User: The target is an unannotated protein, or possibly one domain of it, from an unclassified Lentimonas. Its sequence is: MCFSASADEHGHEHEDTPLAEEMSAMGKPFKMLSRTFKKTPDPAKNAEYVAWAETFLKHTKLSAQYTPALVEKLEPAEQKKMEAAYQVAIKESVKTAEQLVVALKAEDYATAKKLLADLNSQKKKGHGKFQEDED

The binder is a nanobody that starts as: QVQLQESGGGLVQPGGSLRLSCAASGRTISNYDMSWFRQAPGKEREFVAVAWSIANGTFYADSVQGRFTVSRDDAKNTVYLQMNSLKPEDTAVYYCAIDLLYRGSKPKYYWGQGTQVTVSS

Structure prediction before any mutation:
């Protein structure tokens, strides 16, 4: 899941990392799905839900190719550990997103809602672990 | 205030096994990384293993990879270290630690009291 929230990247006059770009691209589809599943989803719009989930999955998979910017700022003993933690976390999110696409294609909205909650939990934990200091 | 209590240390012959436990109280561990460190006489404290709060992930120091297994039971608020194929070089006081930081700063550890592991003939 995104470890730099897309909204937090605005206003900086600097080089964006490829990982930050992928996390930004995940933000809108995740937001739209989350808003939809706080209410009763409309099956007539299911193609939209699938498209959002597929977009989210695509960018989550692409994120696995990169390392969080935080890593290079850590002491060397911590860098290897943080890289490994990131790979574990992103792989979990890829799997959950794959399951979400499957559930939405089947119009299994109860399962989709649970998987979105799982992704939200993964996002919160990732922000806590992989995001640079905000204080 | 979090409190960590290690147990399970002792004297064991080379090649033997021990299982350490670390019971946490005062704070639920489910959202925090739980680590094991060790300190041999005259040496600096060194990292052994971590059970991350994310995805049931674990990570090990090279010196113990394949011989030690860290695990956690969040329902029991406890973390474990299974130590197999023990060597005299594993002799140390073993400390449980909880990393209380929420963001990408350096870890901020709270430490247990430690439990002695001695591997000797």
């Amino acid at each position: 899941m995104c470890f730099s929230a897309s909204a937090d990247e605005h206003g900086h006059e600097h080089e964006d990392t490829p990982l930050a770009e992928e996390m930004s691209a995940m933000g809108k589809p995740f937001k739209m799905l989350s808003r939809t599943f706080k209410k009763t989803p409309d099956p007539a719009k299911n193609a939209e839900y699938v498209a959002w989930a597929e977009t989210f999955l695509k960018h989550t998979k692409l994120s696995a190719q990169y390392t969080p910017a935080l890593v290079e700022k850590l002491e060397p003993a911590e860098q290897k550990k943080m890289e490994a933690a990131y790979q574990v976390a992103i792989k979990e999110s890829v799997k959950t997103a794959e399951q979400l696409v499957v559930a939405l294609k089947a119009e299994d909205y109860a399962t989709a809602k649970k998987l979105l909650a799982d992704l939200n939990s993964q996002k919160k934990k990732g922000h806590g672990k992989f995001q640079e200091d905000e204080d | 205030q979090v409190q960590l209590q290690e147990s399970g240390g002792g004297l064991v012959q080379p090649g033997g096994s021990l299982r350490l436990s670390c019971a946490a109280s005062g704070r639920t561990i489910s959202n925090y990384d739980m680590s094991w460190f060790r300190q041999a006489p005259g040496k600096e404290r060194e990292f052994v293993a971590v059970a991350w709060s994310i995805a049931n992930g674990t990570f090990y120091a090279d010196s113990v990879q394949g011989r030690f297994t860290v695990s956690r039971d969040d329902a029991k608020n406890t973390v474990y270290l299974q130590m197999n194929s023990l060597k005299p070089e594993d002799t140390a006081v073993y400390y449980c630690a909880i990393d209380l930081l929420y963001r990408g700063s350096k870890p901020k550890y709270y430490w247990g009291q430690g439990t002695q592991v001695t591997v000797s003939s």

Where does it sit?

Model: On a mostly helical surface, where the target's Ala84, Ala85, Val88 and Ala89 form a nonpolar patch among charged residues such as Lys81 and Lys129. All the complexes here are computed models, and every outcome is a prediction rather than a measurement.

User: Each variant mutates the incumbent, the best binder so far, and is compared with it. What about S105G in CDR3, where serine hydrogen-bonds to target Asp133?

Model: It is predicted to be harmless, and the incumbent stays. Glycine gives up those bonds and only grazes target Leu70 and Leu74, so the bonds appear dispensable.

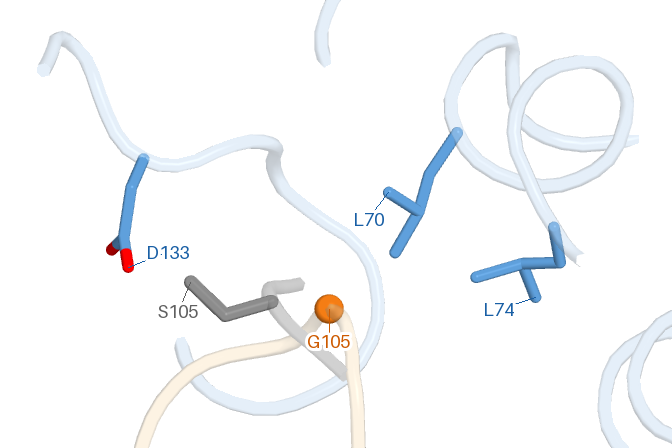
S105G, with the old side chain gray, the new residue orange, and target Leu70, Leu74 and Asp133 blue. These views use one predicted model apiece and draw its polar contacts as dashes; a bond that most other predictions lack is treated as absent in the text.

User: And G57P? This CDR2 glycine just brushes target Val88.

Model: The variant is far inferior by the score, and its placement on the target is uncertain. Proline may restrict the backbone in a way this loop cannot accommodate.

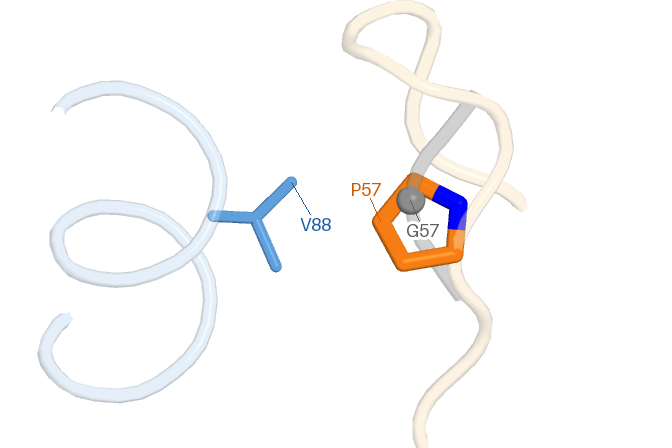
G57P beside target Val88.

User: In CDR1, Asp33 forms a salt bridge with target Lys129. What does D33W do?

Model: The modelled interface deteriorates. Tryptophan lies against target Met82, Ala85 and Lys129, but that probably cannot repay the lost charge pairing and disturbed CDR2 contacts.

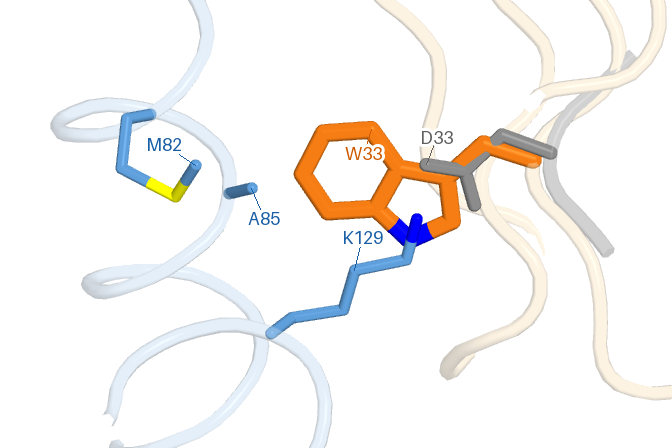
D33W with target Met82, Ala85 and Lys129.

User: Lys106 in CDR3 has no stable target partner. How does K106N fare?

Model: It is predicted to be helpful and becomes the incumbent. Asparagine rests against target Leu74 and Glu75, hydrogen-bonding to the latter's backbone, while binder Gly104 gains a backbone bond to target Lys129. A short polar side chain seems to suit this target loop.

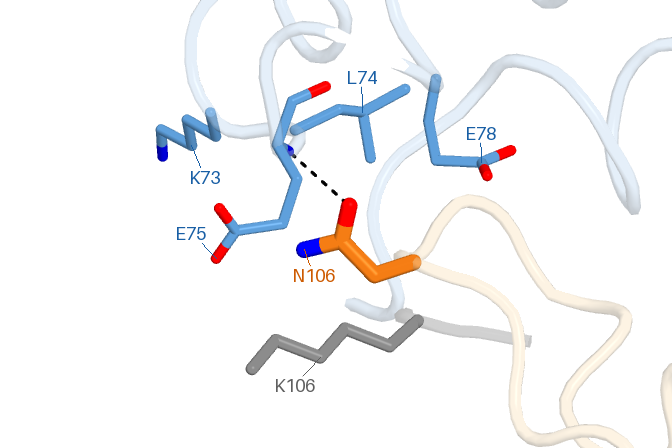
K106N with target Lys73, Leu74, Glu75 and Glu78.

User: What about G57S, at the CDR2 glycine skimming target Val88?

Model: This one is inferior by the score. Serine packs against Val88, but binder Trp52 and Gly104 lose contacts with target Lys129. Taken with the proline result, this suggests the loop needs glycine's backbone freedom.

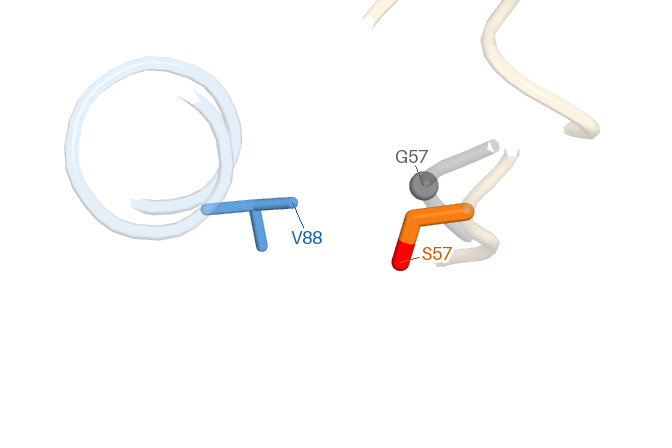
G57S beside target Val88.

User: Gly104 in CDR3 bonds backbone to backbone with target Lys129. What happens with G104I?

Model: It is predicted to be very harmful. Isoleucine keeps the bond and packs against target Leu70, Met82, Lys129 and Phe130, though binder Asn106 loses target Leu74. The contacts hardly explain so large a drop; loop strain is one possibility.

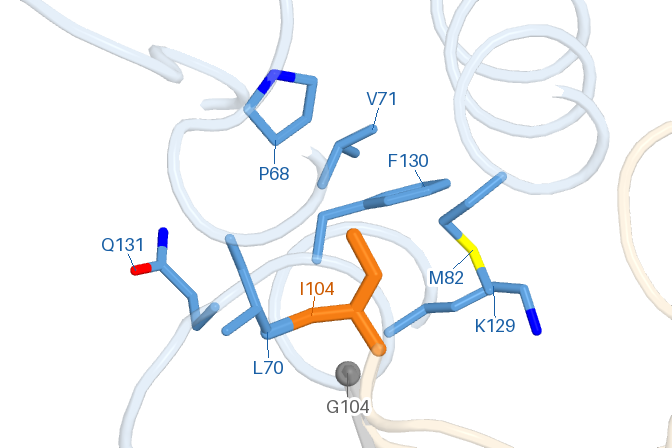
G104I with target Leu70, Met82, Lys129 and Phe130.

User: And G104T, replacing the same backbone-bonded glycine?

Model: The modelled interface deteriorates sharply. Threonine meets target Glu132 and Asp133, and the Lys129 bond disappears. Both replacements branch close to the backbone, which may be incompatible with this loop's shape.

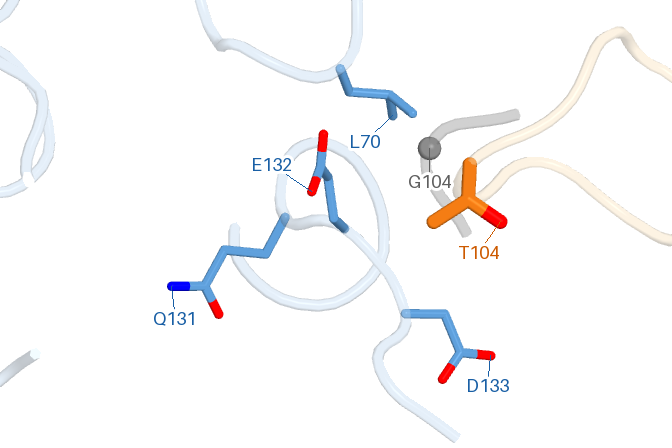
G104T with target Gln131, Glu132 and Asp133, the old binder overlaid on the new pose.

User: In CDR3, Pro107 rests on target Glu78 and Tyr109 hydrogen-bonds to target Lys81. What about P107D with Y109L?

Model: The pair is far inferior by the score. Neither new residue holds a lasting target contact. Leucine lacks tyrosine's hydroxyl, and aspartate may loosen the loop or repel Glu78, but their effects cannot be separated.

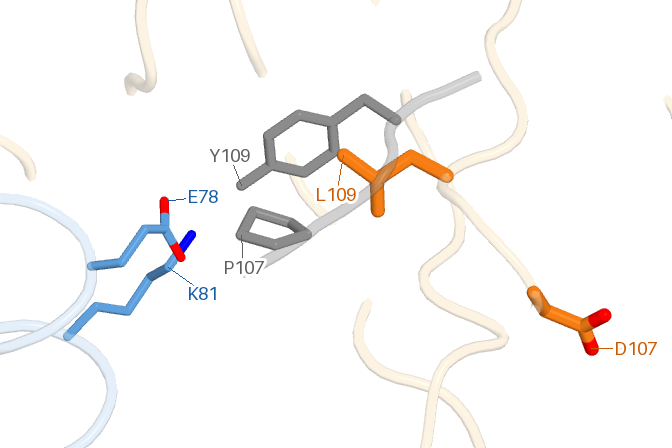
P107D and Y109L with target Glu78 and Lys81.

User: Ala55 in CDR2 touches target Val88 and Glu92, while binder Ser105 now grazes target Leu74. How about A55P with S105G?

Model: The modelled interface improves, and both mutations join K106N in the incumbent. Proline covers target Ala85, Val88, Ala89 and Lys129, neighboring binder Ile54 gains a backbone bond to Lys129, and glycine makes only glancing contacts. Proline's rigid nonpolar ring plausibly suits this patch. S105G alone is neutral in the starting design, which points toward A55P without isolating it.

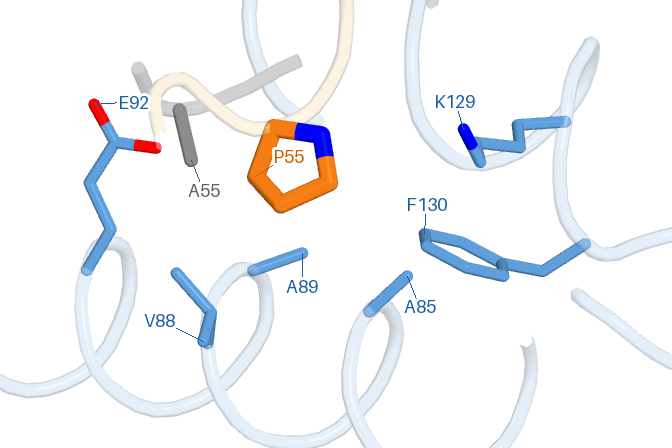
A55P with target Ala85, Val88, Ala89, Glu92 and Lys129.

User: What about P55G with N106K, replacing the proline on that patch and the asparagine on target Leu74 and Glu75?

Model: Together they are predicted to be very harmful. Glycine's backbone bonds to target Glu92, but proline's packing is gone and lysine finds no consistent partner. Both loops lose contacts, so both mutations may contribute.

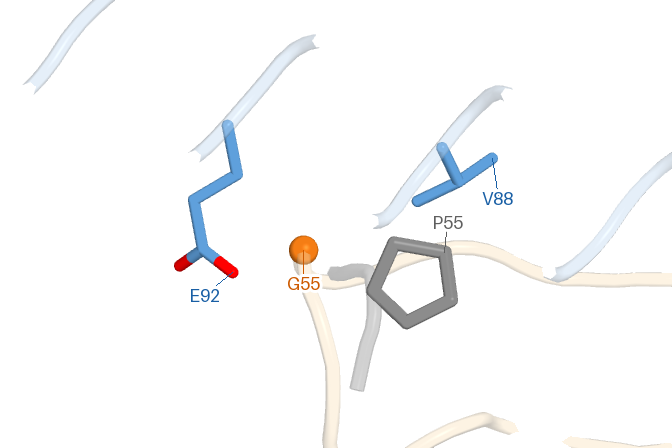
P55G with target Val88 and Glu92, the old binder overlaid on the new pose.

User: And N56L with N106M? Asn56 in CDR2 brushes target Val88, and binder Asn106 bonds to the backbone of target Glu75.

Model: By the score, the variant is inferior. Leucine still only brushes Val88, while methionine touches target Leu74, Glu75 and Glu78 without the hydrogen bond. Losing that bond may be the cost, though N56L could also matter.

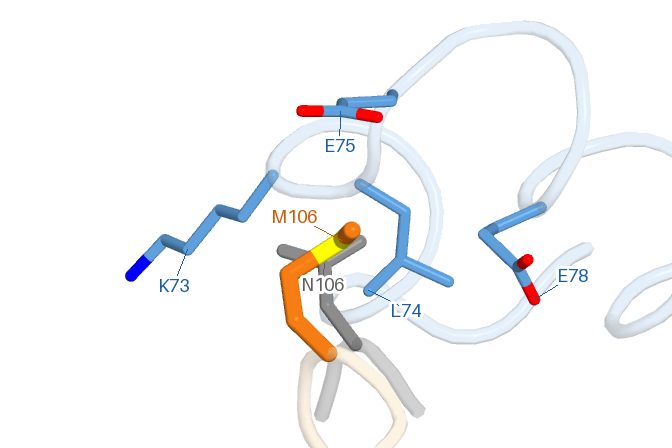
N106M with target Leu74, Glu75 and Glu78.

User: Tyr102 in CDR3 scarcely reaches target Gly128. What does Y102N do?

Model: The modelled interface holds about level, so the incumbent keeps tyrosine. Asparagine makes the same faint contact, suggesting the ring contributes little.

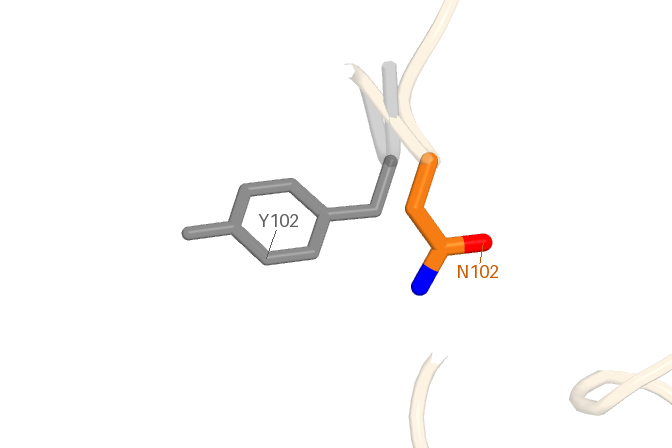
Y102N, with no target residue near enough to draw.

User: Trp52 in CDR2 lies on target Ala84, Ala85 and Val88. How does W52F fare?

Model: It is predicted to be harmful. Phenylalanine keeps both alanines but loses Val88, and binder Ile54 loses its bond to target Lys129. The larger ring probably spans the patch better and helps position CDR2.

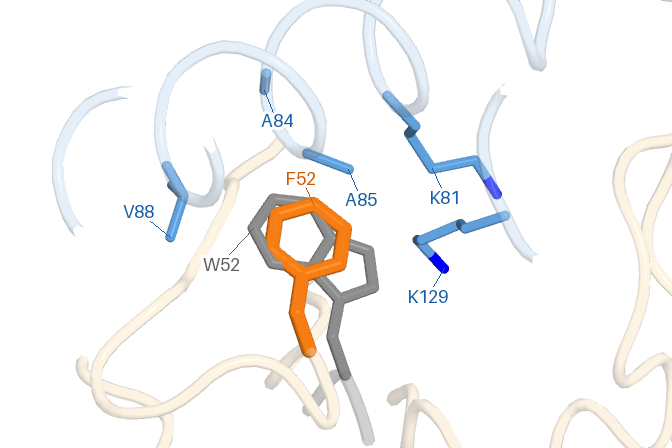
W52F with target Ala84, Ala85 and Val88.

User: What about P107N alone, at the CDR3 proline resting on target Glu78?

Model: The modelled interface deteriorates greatly. Asparagine makes no stable contact, and binder Gly104 and Asn106 each lose one. Since this replacement is uncharged, proline's shape and packing are the likely requirement.

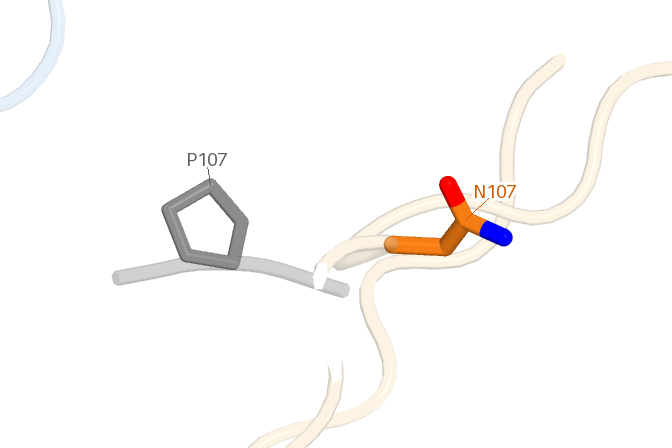
P107N, the old binder overlaid on the new pose, with no target residue near enough to draw.

User: Phe59 in CDR2 lies against target Lys80, Lys81 and Ala84. And F59V?

Model: That is far inferior by the score. Valine only grazes Lys81 and Ala84, and binder Tyr109 loses its bond to Lys81. A broad ring probably covers the lysines' hydrocarbon stems as valine cannot.

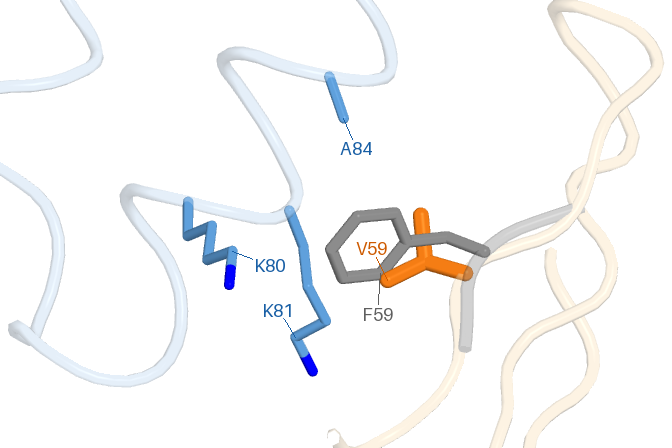
F59V with target Lys80, Lys81 and Ala84.

User: Ile54 in CDR2 touches target Lys125 and Lys129, bonding to the latter through its own backbone. What about I54Y?

Model: It is superior by the score and becomes the incumbent. Tyrosine keeps that bond, packs against target Ala89, Gln122, Lys125 and Gly126, and hydrogen-bonds to the Gln122 backbone. Its ring and polar tip seem to supply packing and anchoring together.

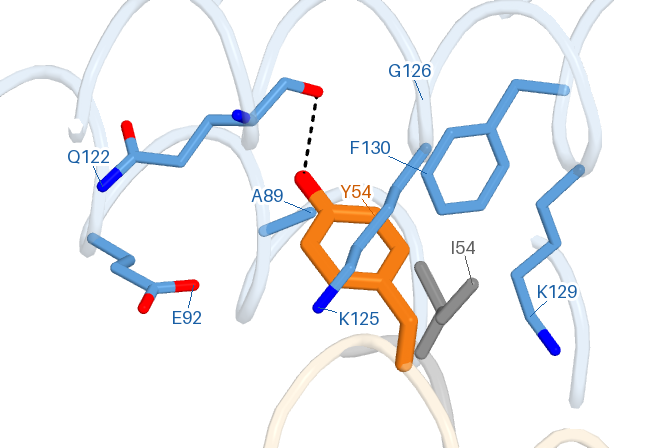
I54Y with target Ala89, Gln122, Lys125, Gly126 and Lys129.

User: Which design is best overall?

Model: The one carrying I54Y, A55P, S105G and K106N, which is far superior to the start by the score and has a confidently predicted interface: QVQLQESGGGLVQPGGSLRLSCAASGRTISNYDMSWFRQAPGKEREFVAVAWSYPNGTFYADSVQGRFTVSRDDAKNTVYLQMNSLKPEDTAVYYCAIDLLYRGGNPKYYWGQGTQVTVSS

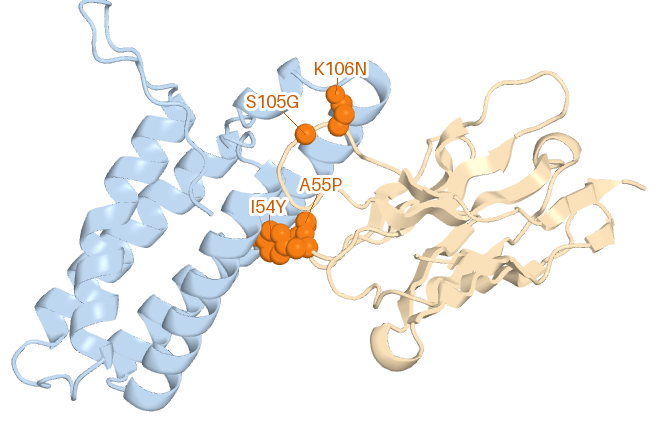
The final complex, with the target pale blue, the binder pale orange and the mutated side chains as orange spheres.

User: What does this target want from a binder?

Model: The predictions favor rings in CDR2: Trp52 and Pro55 on the nonpolar patch, Tyr54 reaching target Gln122, and Phe59 against target Lys80 and Lys81, with framework Phe47 also on Lys81. The binder's acidic Asp33 and Asp62 pair with target Lys129 and Lys80, respectively.

In CDR3, they favor Gly104, whose backbone now bonds to target Gly128, a short polar Asn106 at target Glu75, and Pro107 against target Glu78. Binder Arg103 pairs with target Asp133, and binder Tyr109 bonds to target Lys81, though no variant isolates their contributions or those of Phe47 and Asp62. Binder positions 102 and 105 appear more tolerant.

The predictions argue against replacing the binder's Gly57, Gly104 or Pro107, shrinking Trp52 or Phe59, or trading the polar bonds of Asp33 and probably Asn106 for bulk. Extra packing alone does not reliably improve the modelled interface.